Picture a phenylalanine in a surface loop, with an aspartate on one side and a histidine on the other. It belongs to our target, a cupredoxin domain-containing protein from Actinomycetota, and the binder facing it is an antibody Fv. The structures we will discuss are models, so every effect on binding is a prediction and not a measurement.

Here is the target: MKTYRKIAALAVVAALGLAACGSSDSGGSSDGAKADKTTTTAAKMSDDTMADSGSSSGSSDAKETDKVDIKDFAFDSATIKVKVGDTVTWTNSDTTAHTATSDDGVDPKFDTGTIEAGKTGTVTFDKAGTFKYHCDFHGNMHGTVVVE

And here is the starting antibody: VH: EVKLHQSGAELVNPGASVKISCKAPGYNITNGNVEWVKQRPGHGLEWIGEINPADGDTNYNEKFKDKATFTADTSSNTAYMQLSSLTSDDSAVYYCAKENIEYWGQGTTVTVSS VL: DIELTQSPSSMYASLGERVTITCKASQDIKNKLNWFQQKPGKSPKTLIYHASYLMDGVPSRFSGSGSGQDYSLIISSLEFEDMGIYYCLQHRSTPWTFGGGTKLELK

The two are predicted to dock like this:
Amino acid sequence: MKTYRKIAALAVVAALGLAACGSSDSGGSSDGAKADKTTTTAAKMSDDTMADSGSSSGSSDAKETDKVDIKDFAFDSATIKVKVGDTVTWTNSDTTAHTATSDDGVDPKFDTGTIEAGKTGTVTFDKAGTFKYHCDFHGNMHGTVVVE
Amino acid sequence: EVKLHQSGAELVNPGASVKISCKAPGYNITNGNVEWVKQRPGHGLEWIGEINPADGDTNYNEKFKDKATFTADTSSNTAYMQLSSLTSDDSAVYYCAKENIEYWGQGTTVTVSS
Amino acid sequence: DIELTQSPSSMYASLGERVTITCKASQDIKNKLNWFQQKPGKSPKTLIYHASYLMDGVPSRFSGSGSGQDYSLIISSLEFEDMGIYYCLQHRSTPWTFGGGTKLELK
């Protein structure tokens, strides 16, 4: 029930006693601007990681960068944070082609198209939100862009 | 480049079990799933299933769910397949593979004596 | 399960000949198709991923084409080392399935 692939250093999901079975929604705090001020009071070192968490889950912070390296069939960093209006650049350091393609249900959708070995692809993010994506050639490669 | 190294050939009695290892030197095995494939002479290639080494999740081909068991050890960068209750039909070459079966191990021959 | 039907099951061809091997899927597999070559006594070697992309180090005489349900592997000019069995794989939907193989022999 959870195929969380932890690549790179970031990840986190708590095992909340989920009542919903079979719901893969983007639920959660997607209204952006708000979360940042409510959290700190309860932010008692939330160590709610999960195993998916790879990164000792207590602290999976998105890296503030507009650059993602694709290497060894992984997006690095897997989760990044940018500002509205920023352009993210994926650099393909593998010898095989990759894409960065938004997951089903992500709105607005995006797709770099094919990023050949040694080349780059870009997407400009004009709307705040959390944008999960994958490689369309290698569906186990996952990443997230957080736009604030 | 992903390179996969499997354990050596096995000659075993019917009813026994074997455990095949698959190492990925220089490549983090948690980057994607490990796939397992069976090849018998004259029977082509069959996908046995896969494991996500990061969390241990598995997905088995229904034909093999009572035959094969996958595990992984991230500290040794190694995936394993155990085959149980061996019969002559289990005599085959078994491969591990990575990245949607773009990279193959060298194969492990299992021979079940009759 | 998605069936893959390879054609032909075996063939003989001369050096320098253009060879085409086909793989037909029972439903749309969205280019999630790989081609492999296997020589006697060896593990399979991947030639093509995602229907048409060459693996690094594979000679340019190999190419892949197709979409939807219909895919082809093409060898533009057959060489001696191209003898072997060729397989396709779909990885669109589990269980992943292989074609039955095409044995390619030199005349």
């Amino acid at each position: 029930m959870k195929t969380y692939r932890k690549i790179a250093a970031l990840a986190v999901v708590a095992a909340l006693g989920l009542a919903a079975c079979g719901s893969s929604d983007s639920g959660g705090s997607s209204d952006g601007a708000k979360a940042d001020k409510t959290t700190t009071t309860a932010a008692k070192m939330s160590d709610d990681t999960m195993a998916d968490s790879g990164s000792s889950s207590g602290s999976s912070d998105a890296k503030e960068t507009d650059k993602v390296d694709i290497k060894d069939f992984a997006f690095d960093s897997a989760t990044i944070k940018v500002k509205v209006g920023d352009t993210v650049t994926w650099t393909n350091s593998d010898t095989t082609a990759h894409t960065a393609t938004s997951d089903d249900g992500v709105d607005p959708k995006f797709d770099t198209g094919t990023i050949e070995a040694g080349k780059t692809g870009t997407v400009t993010f004009d709307k705040a939100g959390t944008f999960k994506y994958h490689c369309d050639f290698h569906g186990n490669m996952h990443g997230t862009v957080v736009v604030e | 480049e992903v390179k996969l190294h499997q354990s050596g050939a096995e000659l075993v009695n019917p009813g026994a079990s074997v455990k095949i290892s698959c190492k990925a030197p220089g490549y983090n095995i948690t980057n994607g799933n490990v796939e397992w494939v069976k090849q018998r002479p004259g029977h082509g290639l069959e996908w046995i299933g896969e494991i996500n080494p990061a969390d241990g999740d598995t997905n088995y081909n229904e034909k093999f769910k009572d035959k094969a068991t996958f595990t992984a050890d991230t500290s040794s960068n190694t995936a394993y397949m155990q085959l149980s209750s061996l019969t002559s039909d289990d005599s085959a070459v078994y491969y591990c593979a990575k990245e949607n079966i773009e990279y193959w191990g060298q194969g492990t021959t299992v021979t079940v004596s009759s | 399960d998605i069936e893959l039907t390879q054609s032909p099951s075996s063939m003989y061809a001369s050096l320098g000949e253009r060879v085409t091997i086909t793989c037909k899927a029972s439903q749309d597999i969205k280019n999630k198709l790989n081609w492999f070559q296997q020589k006697p006594g060896k593990s399979p070697k991947t030639l093509i991923y995602h229907a048409s992309y060459l693996m690094d180090g594979v000679p340019s005489r190999f190419s892949g084409s197709g979409s939807g349900q219909d895919y082809s592997l093409i060898i533009s000019s057959l060489e001696f080392e191209d003898m072997g069995i060729y397989y396709c794989l779909q990885h669109r939907s589990t269980p992943w399935t292989f074609g039955g193989g095409t044995k390619l022999e030199l005349k």

Antibody residues carry HC or LC, for heavy or light chain, and are numbered sequentially along each chain. Residues without a prefix are the target's.

Our phenylalanine is F137. LC H50 and LC Y53 lie against it, and HC N100 hydrogen-bonds to its backbone. Its neighbors D136 and H138 pair with LC K32 and HC E102. Elsewhere, the heavy chain meets D72 and F73, while the light chain covers T95, T96, A97 and T114. This design is our initial baseline, and any mutant that beats the baseline replaces it.

We begin with HC N31->R, in CDR-H1, where the asparagine hydrogen-bonds to the backbone of D72. The mutant ranks lower, and the model cannot place it reliably on the target. Arginine beside an aspartate sounds attractive, but the original partner is the backbone, which a short amide may reach more neatly.

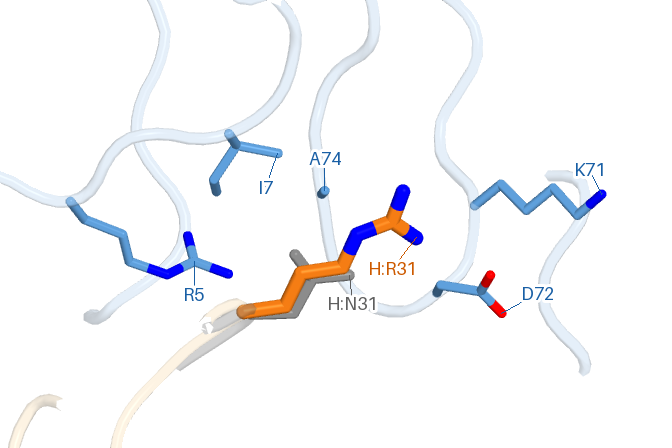
HC N31->R near D72 and A74, with the old side chain gray, the new one orange and target residues blue. The close-ups each come from a single predicted structure, whose polar contacts are dashed; the text goes by what most predictions agree on, which may be fewer bonds.

Next comes HC N31->S + HC D57->L + LC Y49->F + LC H50->G. Besides the bond from HC N31, this involves LC Y49, a framework residue that rests on T96 and A97 and hydrogen-bonds to the A97 backbone, and LC H50, which touches F137. HC D57 has no regular partner. The combination ranks far worse, with no dependable binding mode. Losing a hydroxyl and a whole ring could weaken the light-chain face, though we cannot single out one mutation.

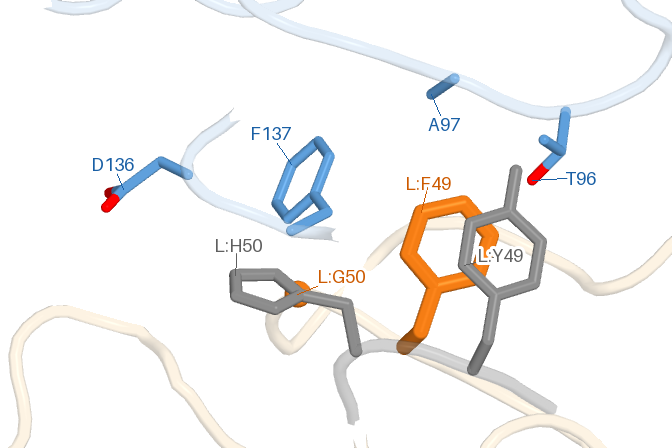
LC Y49->F + LC H50->G beside T96, A97, D136 and F137.

Now consider HC E102->S + HC Y103->R, in CDR-H3. The glutamate hydrogen-bonds to H138, and the tyrosine leans on F73. This pair is computed to be strongly unfavorable, and its position on the target is uncertain. Serine is probably too short to reach the histidine, and arginine trades an aromatic partner for a charge. Either could be responsible.

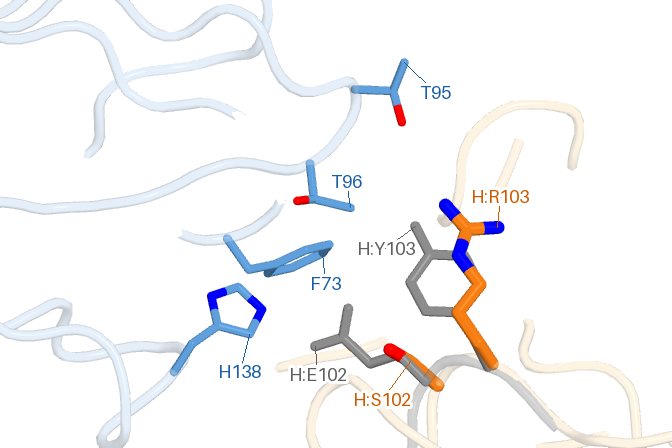
HC E102->S + HC Y103->R with F73, T95, T96 and H138.

In the same loop we have HC E99->Q, at a glutamate that sits against F73. The mutant outperforms the baseline in silico and takes its place. The antibody shifts, and glutamine still touches F73. Since the two side chains are nearly the same size, a reasonable inference is that a neutral amide is easier than a carboxylate to shield from water beside a hydrophobic ring.

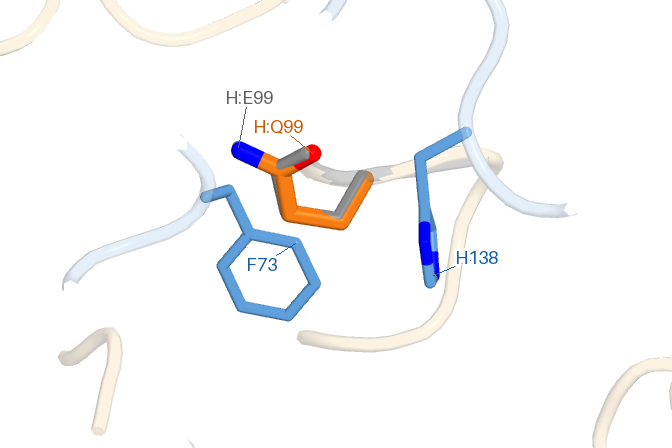
HC E99->Q with F73 and H138.

On that background, take HC Q99->M + LC H50->W, whose original residues touch F73 and F137 respectively. The result ranks lower. Methionine stays on F73 and tryptophan spreads across D136 and F137, but the complex rearranges and LC K32 loses its hydrogen bond to the D136 backbone. The larger ring may crowd that loop, although methionine could share the blame.

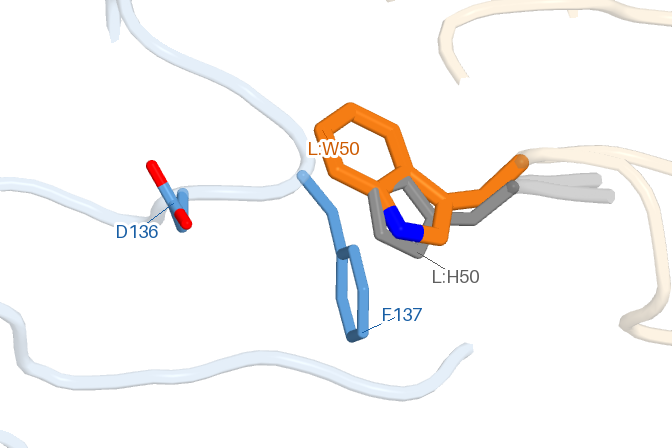
LC H50->W next to D136 and F137.

Our next mutant is HC N31->K + HC N59->L + HC Q99->M + LC Y53->H. HC N31 holds the D72 backbone, HC N59 has no lasting contact, and HC Q99 touches F73. LC Y53, in CDR-L2, spans A97, T114 and F137 and hydrogen-bonds to T114. This one underperforms badly in silico.

Yet the shifted model is full of new contacts. Lysine forms a salt bridge with D72 and touches A74, HC Y27 bonds to the D72 backbone, and leucine and its neighbors pick up the target's N-terminal T3, Y4 and R5. Methionine remains on F73, while histidine keeps only F137. Perhaps the gains cannot replace the tyrosine's broad reach. In any case, added contacts do not guarantee better predicted binding.

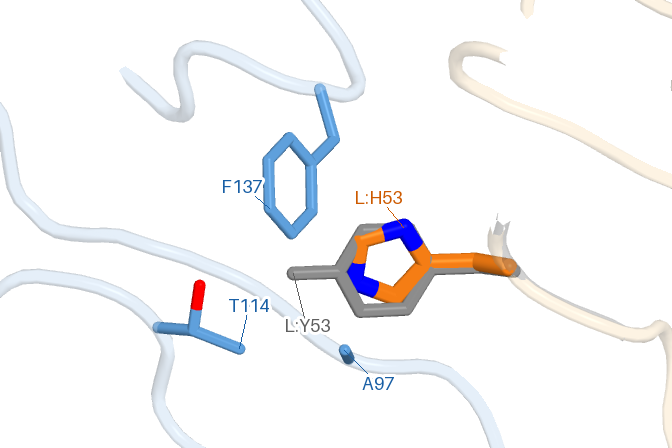
LC Y53->H with A97, T114 and F137.

What about HC N100->D + LC Y49->F? The asparagine, in CDR-H3, bonds to the F137 backbone, and the tyrosine touches T96 and bonds to the A97 backbone. Together the mutations are predicted to be harmful. Aspartate bonds to the G139 backbone instead, and phenylalanine moves onto F137. LC Y53 also lets go of A97, and LC D56 of T95. This suggests that the tyrosine hydroxyl helps hold the light chain along that stretch, though the aspartate may contribute to the shift.

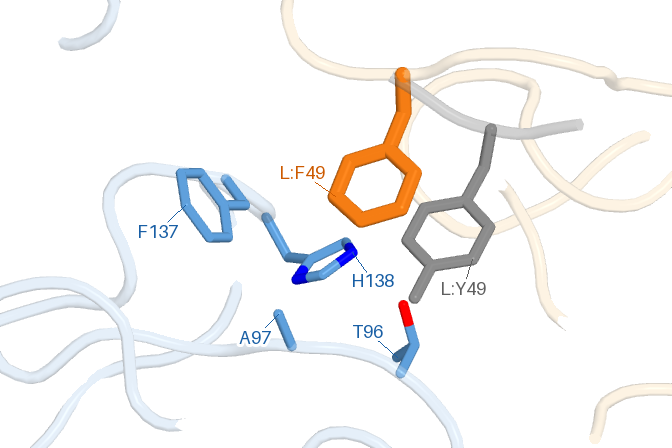
LC Y49->F among T96, A97, F137 and H138.

We turn to HC N31->Q + HC Y103->F + LC Y49->Q + LC S93->D. The first three positions engage the D72 backbone, F73, and T96 and A97, respectively, while LC S93 has no consistent partner. The mutant ranks much lower and yields no trustworthy complex. Lengthening an amide and removing a ring may disturb separate parts of the interface at once, but we cannot separate the effects.

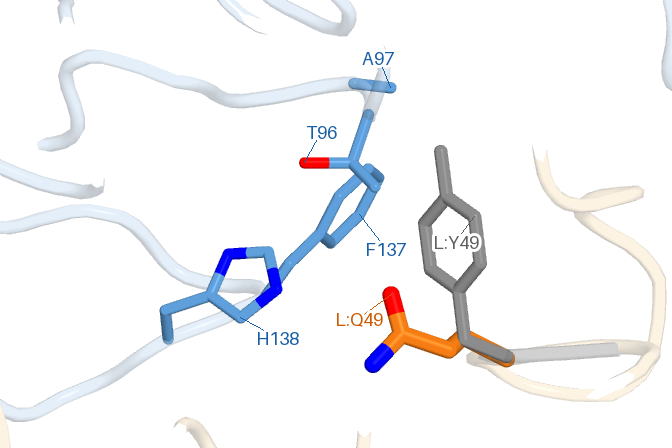
LC Y49->Q with T96, A97, F137 and H138.

Then there is HC Y27->R + HC N100->L + LC Y49->F + LC Y53->M. HC Y27, in CDR-H1, rests on D72, and the other three hydrogen-bond to the F137 backbone, the A97 backbone and T114. The set is computed to be highly unfavorable, and the model settles on no clear arrangement. Leucine, phenylalanine and methionine all lack the polar groups that made those bonds, which is a plausible cause.

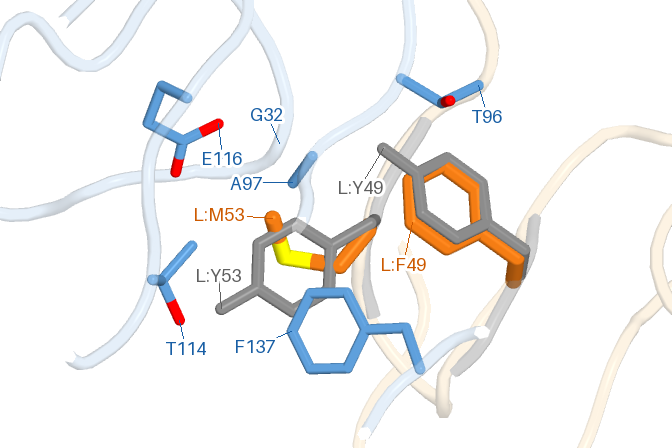
LC Y53->M + LC Y49->F near T96, A97, T114, E116 and F137.

With HC N31->D + LC Y49->F, we change the residues that bond to the backbones of D72 and A97. The pair ranks far worse, again without a reliable placement. Both mutations roughly preserve shape but remove a hydrogen-bond donor, and the new aspartate might also repel D72.

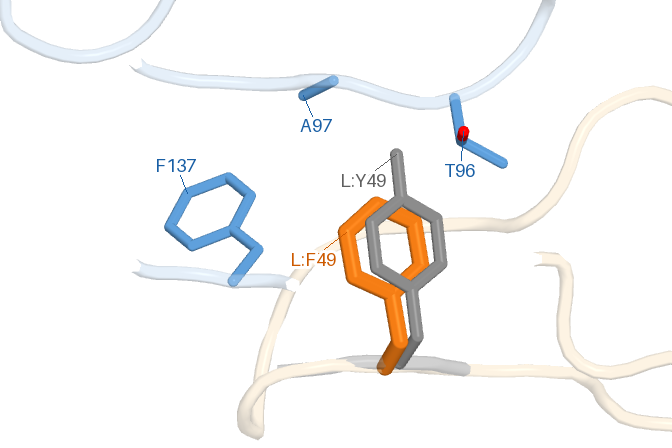
LC Y49->F beside T96, A97 and F137.

Now look at HC N52->D + HC T58->S + HC N100->D + LC R92->K. Of these, only HC N100 has a steady contact, with the F137 backbone. This mutant ranks higher, so all four mutations join HC Q99 in the baseline. The aspartate at HC 100 merely grazes F137 through N140, and the other three remain unengaged. As the antibody shifts, HC Y27 gains a bond to the D72 backbone.

The contacts do not really explain the gain. Notice, though, that HC N100->D appears both here and in a lower-ranking mutant, which turns suspicion toward its companion there, LC Y49->F.

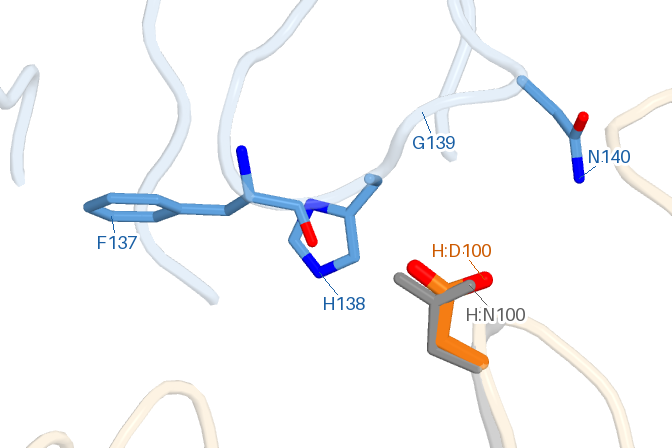
HC N100->D alongside F137, H138, G139 and N140.

From here we try HC Y27->R + LC L54->S. The tyrosine now both rests on D72 and bonds to its backbone, while the leucine, in CDR-L2, has no regular contact. The pair is predicted to be harmless but no real help, so the baseline stays. Arginine makes a salt bridge with D72, HC N31 gains a bond to D72 and HC N33 one to N140. However, HC V2 comes off F73, and serine finds no partner. The polar gains may simply offset lost packing and the cost of stripping water from charges.

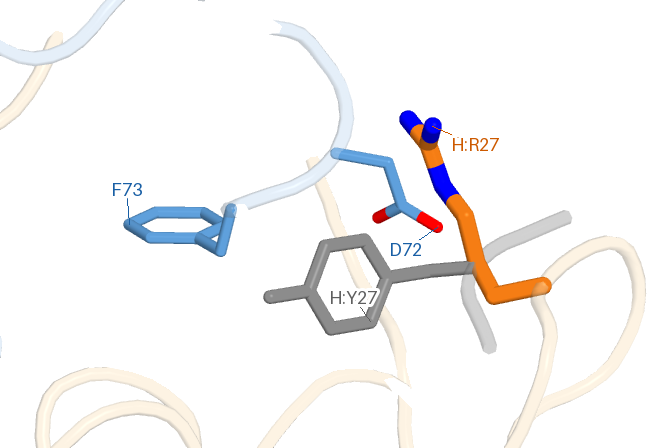
HC Y27->R with D72 and F73.

At the same positions we have HC Y27->F + LC L54->Q, again replacing the tyrosine on D72 and the unengaged leucine. This mutant ranks better and becomes the baseline. Phenylalanine gives up the backbone bond but touches both D72 and F73, while glutamine makes no steady contact. HC N33 bonds to N140, as it also does in the arginine mutant, so the extra packing on F73 is the more appealing explanation. Still, an indirect effect of LC Q54 remains possible.

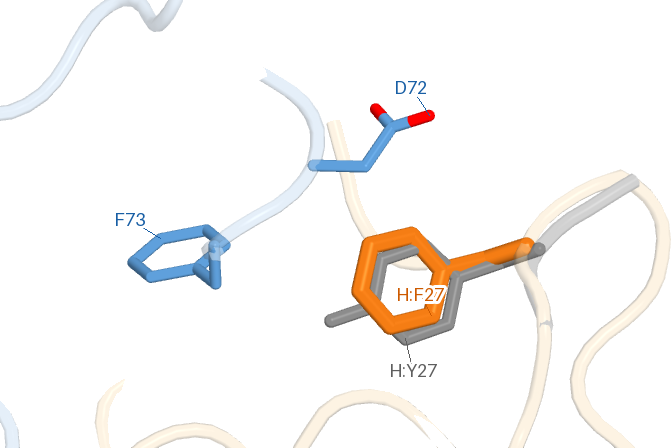
HC Y27->F with D72 and F73.

Consider also HC N31->D + HC E102->L + LC Y49->A + LC S93->Y. The first three original residues hydrogen-bond to the D72 backbone, H138 and the A97 backbone, and the serine has no settled partner. The mutant underperforms by a wide margin in silico, with no convincing docked structure. Disrupting those bonds while removing the ring over T96 and A97 probably leaves too little to orient the antibody.

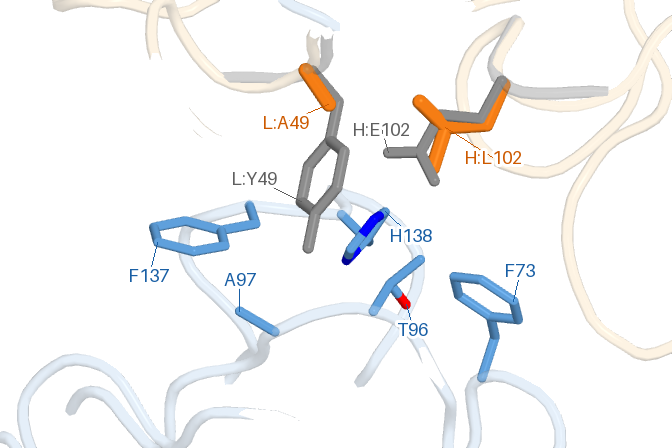
LC Y49->A + HC E102->L with F73, T96, A97, F137 and H138.

That leaves our best design as HC Y27->F + HC N52->D + HC T58->S + HC E99->Q + HC N100->D + LC L54->Q + LC R92->K. It ranks far above the start, although its modeled interface is only moderately confident.

Here is its sequence: VH: EVKLHQSGAELVNPGASVKISCKAPGFNITNGNVEWVKQRPGHGLEWIGEIDPADGDSNYNEKFKDKATFTADTSSNTAYMQLSSLTSDDSAVYYCAKQDIEYWGQGTTVTVSS VL: DIELTQSPSSMYASLGERVTITCKASQDIKNKLNWFQQKPGKSPKTLIYHASYQMDGVPSRFSGSGSGQDYSLIISSLEFEDMGIYYCLQHKSTPWTFGGGTKLELK

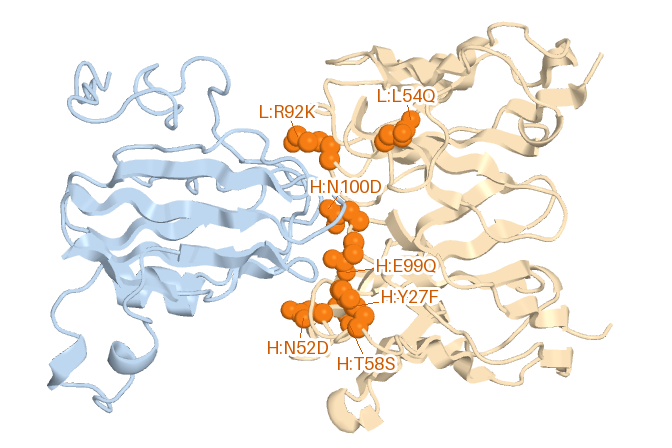
The whole final complex, with the target pale blue, the antibody pale orange and the changed side chains as orange spheres.

So what does this target want? Around F73, the predictions favor uncharged partners: glutamine at HC 99, which is our only gain from a single mutation, along with phenylalanine at HC 27 and tyrosine at HC 103. Beside D72, they favor keeping the short amide of HC N31, since every mutant that replaces it ranks lower.

Around F137, the favored design sets LC H50 and LC Y53 against the ring, with polar partners along the loop: LC K32 for D136, HC E102 for H138, HC D100 for the G139 backbone and HC N33 for N140. Across T96, A97 and T114, the models prefer tyrosines at LC 49 and LC 53, which supply both a ring and a hydroxyl, with LC D56 alongside on T95. Most of that evidence comes from combined mutations.

Finally, the predictions argue against stripping those hydroxyls, changing HC E102 and HC Y103 together, or adding hydrophobic bulk at HC 99 and LC 50 at once. Nor do they reward chasing D72 with a positive charge, since none of the mutants that does so beats its baseline.